# Mutating a nanobody against the sulfurtransferase TusA

A helical valine stood out in the binding site on TusA, a sulfurtransferase from Piscirickettsiaceae: side chains from both the nanobody's framework and its CDR3 loop gathered around it.

Target sequence: MAETTRIDAKGLKCPMPVIKLQQQTRKSHAGDRLLIECTDPGAEKDITSWCRVNKHKVIKIDATNTGCTIEIEVHTS

Starting nanobody: QLQLVESGGGLVQPGGSLRLSCEASGFILSDNNNQWYRQAPGKQRELVAFINPYGFTAYADSVKGRFTISRDNAKNTVYLQMNSLRPEDTAIYYCVTPPEYDDDLEAYWGKGTPVTVSS

Structure prediction before any mutation:
């Protein structure tokens, strides 16, 4: 089964979490699952905007005590 | 009609500078995330700079410290200042703006402006 790669973006100020996510997607294949952990309240909007441009699928967004996690499925064009 | 028009690309020597411009028509850039991408032949498209509606910015590691994204809201224009250019920065550069108000709308893309860095 495919495993989900976790990306630690806690403490990064927006839009820096998008940059970390891109770094991991460039090492990934279509269908790979990535979970990014964020604390900046703007991270959801920045990440979902970037995913729309790159056609990555947002699987789930969960609130945490300190921020959120966003899980995506990688799309390659 | 909604469009983005990039300009400012060209041929430059290593270590040189260029400023790319992206002017929007038909919508307001500052309401949206604005992104610069580049794509070199045979390579994946790469986000190089991002500015959000609040003015916060981020950069790919490959360009951090050399590129600066900025926005002139009065001119409805976003800029990419590129300094200390290297041959590996050679690519077509695209300005992209996904609309914030509707997830179903396609992102607005420019046609691209080519940048070549060589001796």
């Amino acid at each position: 089964m495919a495993e989900t790669t976790r990306i630690d973006a806690k403490g990064l100020k927006c839009p820096m979490p998008v940059i970390k996510l891109q770094q991991q997607t460039r090492k990934s294949h279509a269908g790979d699952r990535l979970l990014i952990e964020c604390t900046d309240p703007g991270a959801e909007k920045d990440i979902t905007s970037w995913c729309r441009v790159n056609k990555h699928k947002v699987i789930k967004i969960d609130a945490t005590n300190t921020g959120c996690t966003i899980e995506i499925e990688v799309h390659t064009s | 009609q909604l469009q983005l028009v990039e300009s400012g690309g060209g041929l430059v020597q290593p270590g040189g500078s260029l400023r790319l411009s992206c002017e929007a028509s038909g919508f307001i850039l500052s309401d949206n995330n604005n992104q610069w991408y580049r794509q070199a032949p045979g390579k994946q498209r790469e986000l190089v700079a991002f500015i959000n509606p609040y003015g916060f910015t981020a950069y790919a590691d490959s360009v951090k410290g050399r590129f600066t994204i900025s926005r002139d809201n009065a001119k409805n224009t976003v800029y990419l200042q590129m300094n200390s250019l290297r041959p590996e920065d050679t690519a077509i550069y695209y300005c992209v703006t996904p609309p914030e108000y509707d997830d179903d709308l396609e992102a607005y893309w420019g046609k691209g402006t080519p940048v070549t860095v060589s001796s």

All structures and effects on binding here were computed predictions, and none was measured. Residues are numbered sequentially along each chain, not by an antibody scheme.

That valine was target V53, contacted at the start by binder Y37, V96, P98, A107 and W109. From CDR2, binder F50 and A58 lay against a largely hydrophobic patch around target P15, while N33 and Q35 in CDR1 hydrogen-bonded to target S49. Each step was compared with the baseline, the best design up to that point.

## Step 1: A to W at position 58

For the variant with A to W at position 58, the interface was predicted to bind worse. Binder A58 had nestled against target P15, M16 and I19, whereas the tryptophan variant could not be placed reliably. The large indole ring probably did not fit where a methyl group had. The baseline stayed.

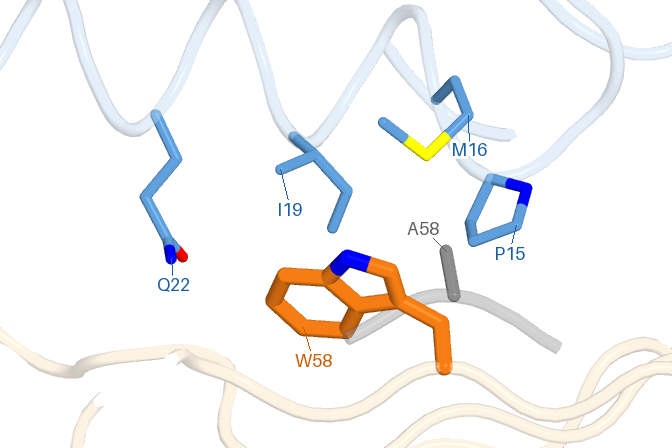
A to W at position 58, with the old side chain in gray, the new one in orange, and target P15, M16, I19 and Q22 in blue. Dashes in these pictures mark polar contacts in a single prediction; only those that persist from model to model count as bonds in the text.

## Step 2: Y to L at position 59

The variant with Y to L at position 59 was a far stronger predicted binder and became the baseline. Tyrosine and leucine alike only grazed target I19 from this CDR2 position. Elsewhere, binder D103 gained a backbone hydrogen bond to target R52, but the contacts at position 59 did not explain so large a gain.

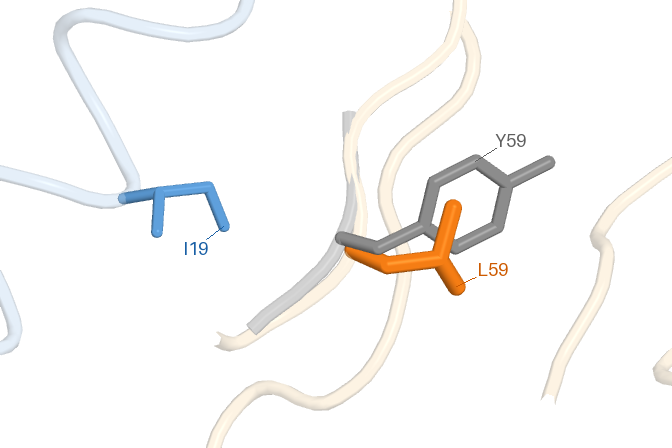
Y to L at position 59, beside target I19.

## Step 3: A to M at position 58

A to M at position 58 amounted to a large downgrade in modelled binding and was dropped. Alanine's fit against target P15, M16 and I19 gave way to an uncertain placement of the binder. Methionine is flexible and hydrophobic, so its size was the likelier problem.

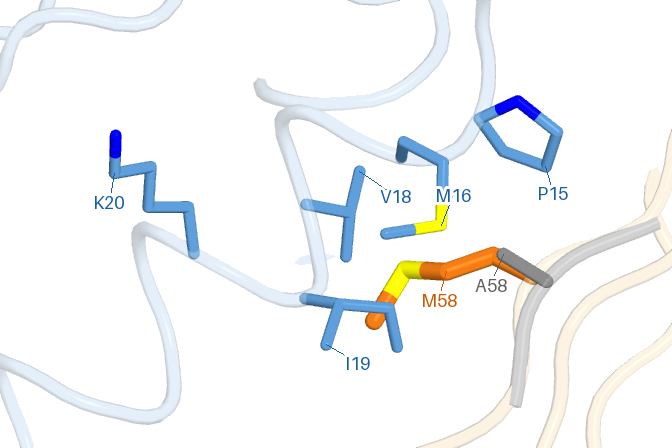
A to M at position 58, overlaid on the earlier design's pose, with target P15, M16, V18, I19 and K20.

## Step 4: N to M at position 52 and A to M at position 58

N to M at position 52, together with A to M at position 58, raised a flag for a large predicted loss of affinity. Binder N52 in CDR2 had lightly touched target C14, P15 and D46, next to the patch under binder A58. The double variant had no dependable pose. Since methionine at position 58 had done the same alone, the effect of position 52 remained unknown. Neither mutation was kept.

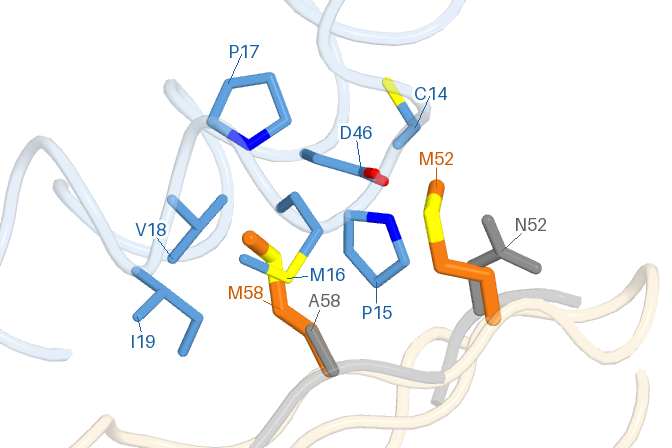
N to M at position 52 and A to M at position 58, overlaid on the earlier design's pose, with target C14 through I19 and D46.

## Step 5: L to F at position 105

With L to F at position 105, the target was expected to find the nanobody a far looser partner. Binder L105 in CDR3 had brushed target R52, while phenylalanine made no lasting contact. Binder P99 lost its backbone hydrogen bond to target R52, binder V96 came off target V53, and binder N33 switched its hydrogen bond from target S49 to D46. The ring may have disturbed how the loop sat. Leucine stayed.

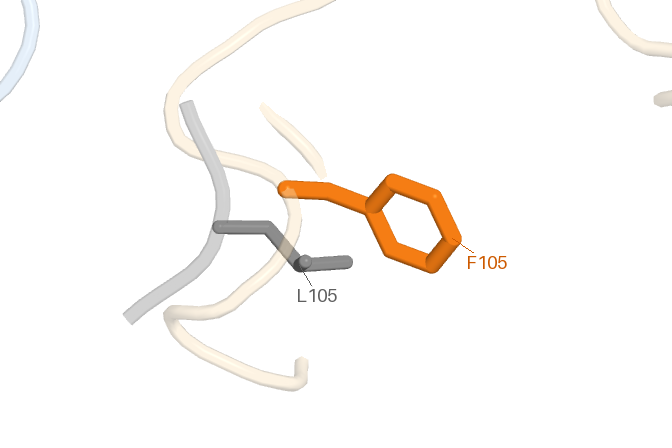
L to F at position 105, with no target residue near enough to draw.

## Step 6: A to F at position 58

For A to F at position 58, computed binding was far worse, and alanine was retained. The variant had no trustworthy pose to replace alanine's packing on target P15, M16 and I19. Tryptophan, methionine and phenylalanine all suggested that this patch left little room, even for hydrophobic side chains.

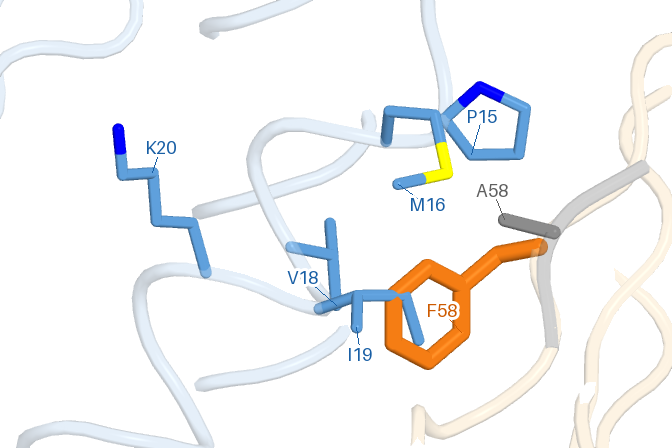
A to F at position 58, overlaid on the earlier design's pose, with target P15, M16, V18, I19 and K20.

## Step 7: T to V at position 57 and D to W at position 103

The variant with T to V at position 57 and D to W at position 103 was a weaker predicted binder than the baseline. Position 57 in CDR2 skimmed target P15 either way. In CDR3, D103 had held target R52 through a salt bridge and a backbone hydrogen bond. Tryptophan instead lay against target T48, and binder D102 picked up a backbone bond to the arginine. Losing the charge pair was a plausible cost, though neither mutation was tested alone. Both were dropped.

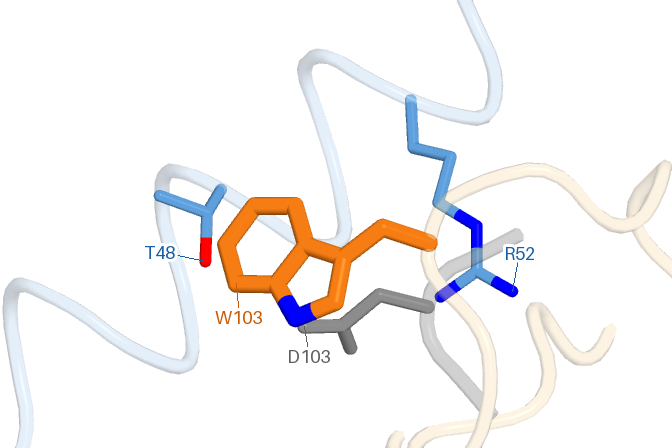
D to W at position 103, with target T48 and R52.

## Step 8: F to L at position 50

F to L at position 50 was a large downgrade to predicted binding. Binder F50 had spanned target P15, V18 and D46, whereas leucine met P15 and I19. Binder N33 traded its hydrogen bond from target S49 to D46, and binder P98 settled against target S49. Leucine apparently could not replace the ring's broad, flat surface, and the baseline stood.

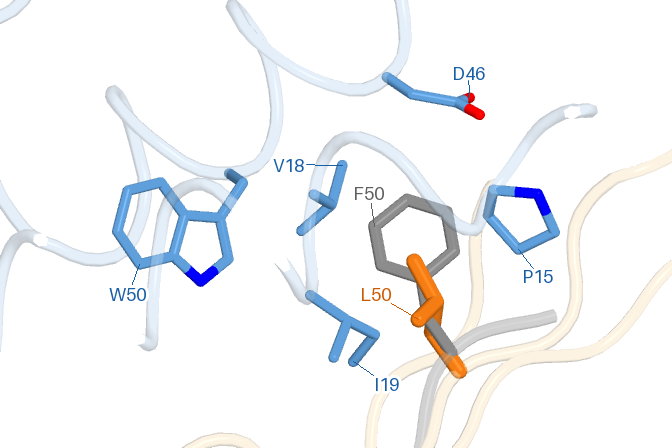
F to L at position 50, with target P15, V18, I19, D46 and W50.

## Step 9: F to V at position 50

The flag on F to V at position 50 was a large computed loss of affinity. Valine kept target P15 but missed V18 and D46. Binder L47 gained packing on target I19, and binder N33 again moved from target S49 to D46. Binder Y37 lost its hydrogen bond to target N54, and binder V96 left target V53, suggesting that the smaller side chain unsettled the wider interface. Phenylalanine stayed.

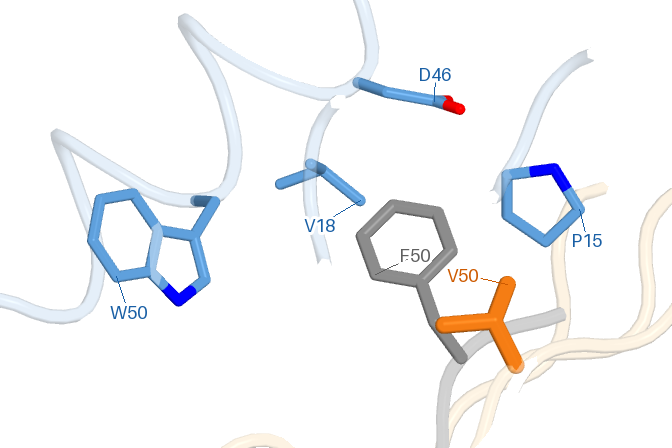
F to V at position 50, with target P15, V18, D46 and W50.

## Step 10: F to L at position 50 and D to N at position 103

With F to L at position 50 and D to N at position 103, the nanobody was modelled as a far looser partner. Leucine rested only on target P15, and the uncharged asparagine kept neither of aspartate's links to target R52. Binder N33 also lost its bond to target S49, and binder L47 its packing on target W50. The leucine alone had already been very costly, so asparagine's share was unclear. Neither was carried forward.

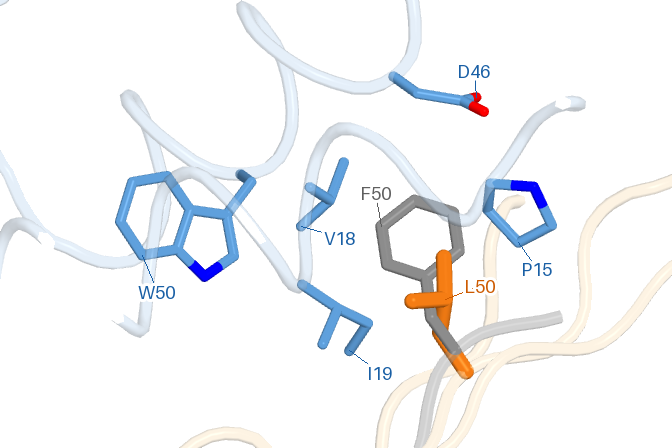
F to L at position 50 in the double variant, with target P15, V18, I19, D46 and W50.

## Step 11: T to Y at position 57 and A to P at position 107

For the variant with T to Y at position 57 and A to P at position 107, the interface was predicted to bind better, and both mutations joined the baseline. Tyrosine, like threonine, only skimmed target P15. Binder A107 had by now been making only light contact with target V53, whereas proline packed against it. Binder D102 also gained a backbone hydrogen bond to target R52. Proline may have added nonpolar contact and stiffened CDR3, but the credit belonged to the pair.

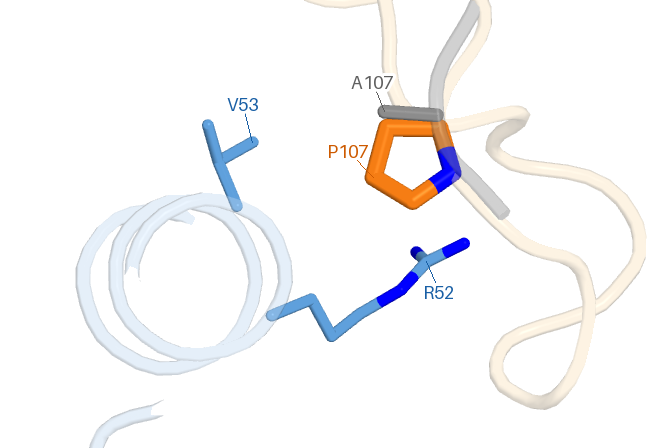
A to P at position 107, with target R52 and V53.

## Step 12: F to L at position 50

The variant with F to L at position 50 was a far weaker predicted binder than the updated baseline and was set aside. The pose shifted, leaving leucine against target W50 and V53 instead of phenylalanine's partners P15, V18 and D46. Binder N33 lost its bond to target S49. The ring may have helped set the whole nanobody's position.

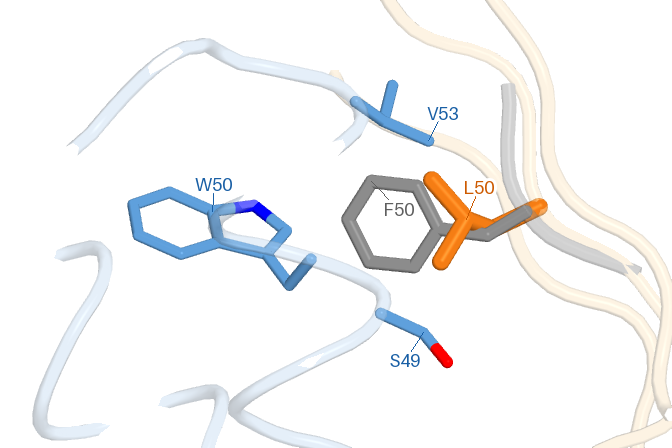
F to L at position 50, with the old binder overlaid on the new pose, beside target S49, W50 and V53.

## Step 13: N to L at position 33

N to L at position 33 counted as a large downgrade in computed binding and was not kept. Binder N33 had hydrogen-bonded to target S49, and the leucine variant could not be positioned with confidence. Leucine resembles asparagine in shape but lacks its amide, so it was probably a poor partner for the serine hydroxyl.

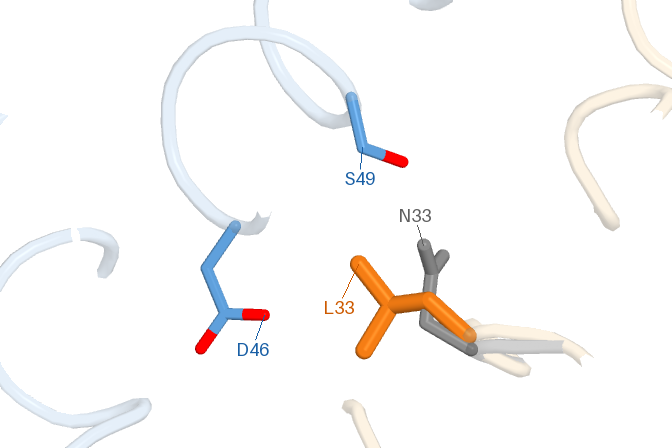
N to L at position 33, overlaid on the earlier design's pose, with target D46 and S49.

## Step 14: P to S at position 53

P to S at position 53 was flagged as a predicted gain in affinity and entered the baseline. Binder P53 in CDR2 had made no consistent target contact, and serine only just reached target K45. Its neighbour, binder N52, gained a hydrogen bond to target D46. Removing proline's backbone constraint may have let the loop form that bond.

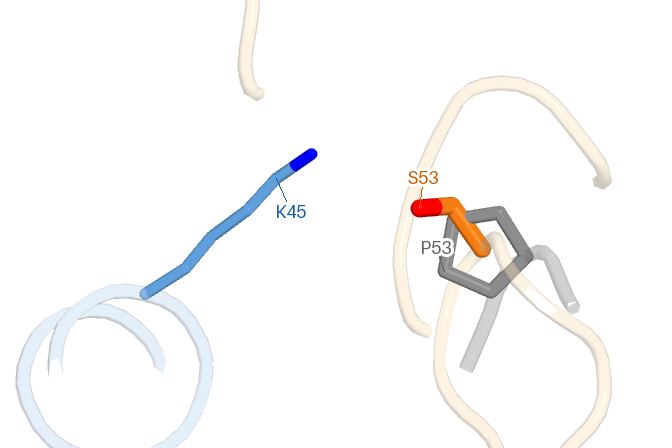
P to S at position 53, with target K45.

## Step 15: F to I at position 50

With F to I at position 50, the target was expected to find the nanobody a much looser partner. Isoleucine held target P15 but lost V18 and D46. Binder N33 gained a hydrogen bond to target D46 and packing on S49, which evidently did not compensate. As with leucine and valine, hydrophobicity alone seemed insufficient. The baseline stayed.

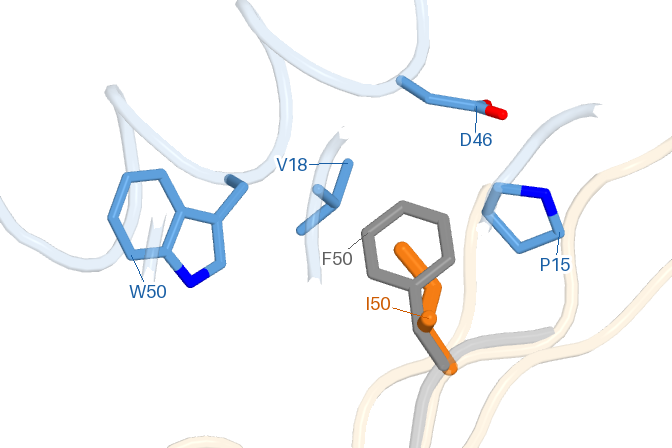
F to I at position 50, with target P15, V18, D46 and W50.

## Step 16: Q to L at position 35

For Q to L at position 35, modelled binding was far worse, and glutamine was retained. In this baseline, binder Q35 lightly touched target S49, W50 and V53. Leucine brushed only the last two, and binder R45 lost its backbone hydrogen bond to target R26. A polar group may have been preferable beside the serine, though such light contacts did not fully explain the loss.

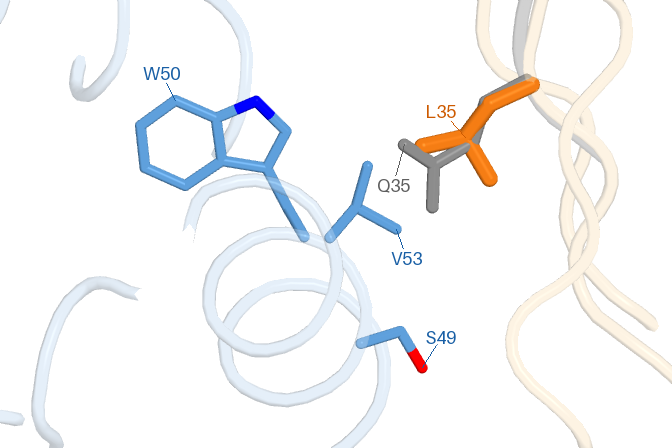
Q to L at position 35, with target S49, W50 and V53.

## The best design and what TusA wanted

The best design came from step 14 and was predicted to bind far better than the start, with a confidently modelled interface. It carried P to S at position 53, T to Y at position 57, Y to L at position 59 and A to P at position 107.

Final sequence: QLQLVESGGGLVQPGGSLRLSCEASGFILSDNNNQWYRQAPGKQRELVAFINSYGFYALADSVKGRFTISRDNAKNTVYLQMNSLRPEDTAIYYCVTPPEYDDDLEPYWGKGTPVTVSS

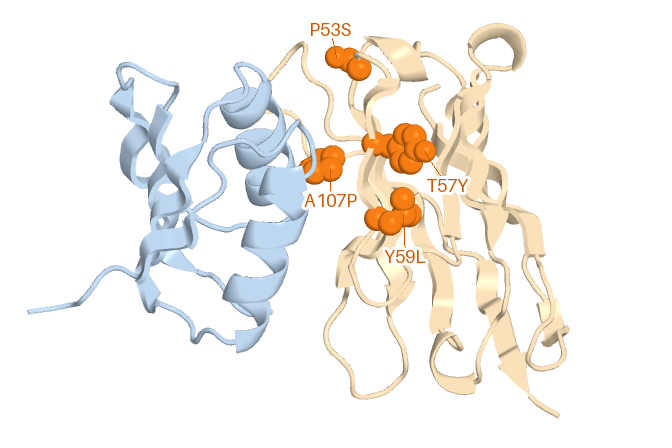
The whole final complex, with the target in pale blue, the binder in pale orange and the side chains that differ from the start as orange spheres.

At the patch around target P15, the predictions favored an aromatic ring at binder position 50 and a very small side chain at position 58. Along the target helix bearing D46 and S49, they favored binder amides: N33 bonded to the serine, Q35 lay near it, and N52 bonded to the aspartate once position 53 was serine. Leucine was strongly preferred to tyrosine at binder position 59, for reasons the contacts left open.

Target V53 was enclosed by binder Y37, V96, P98, P107 and W109, while framework residues R45, E46 and L47 engaged target R26, Q22 and W50. Acidic CDR3 residues met the target's positive charges, with binder E100 pairing with target K45 and binder D103 with target R52. That arginine also made backbone hydrogen bonds with binder P99, D102, D103 and L105. Most of these positions were never mutated alone, so their roles rested on the modelled structure.

The predictions argued against bulk at binder position 58, smaller aliphatic side chains at 50, leucine at 33 or 35, phenylalanine at 105 and, less certainly, losing the charge at 103.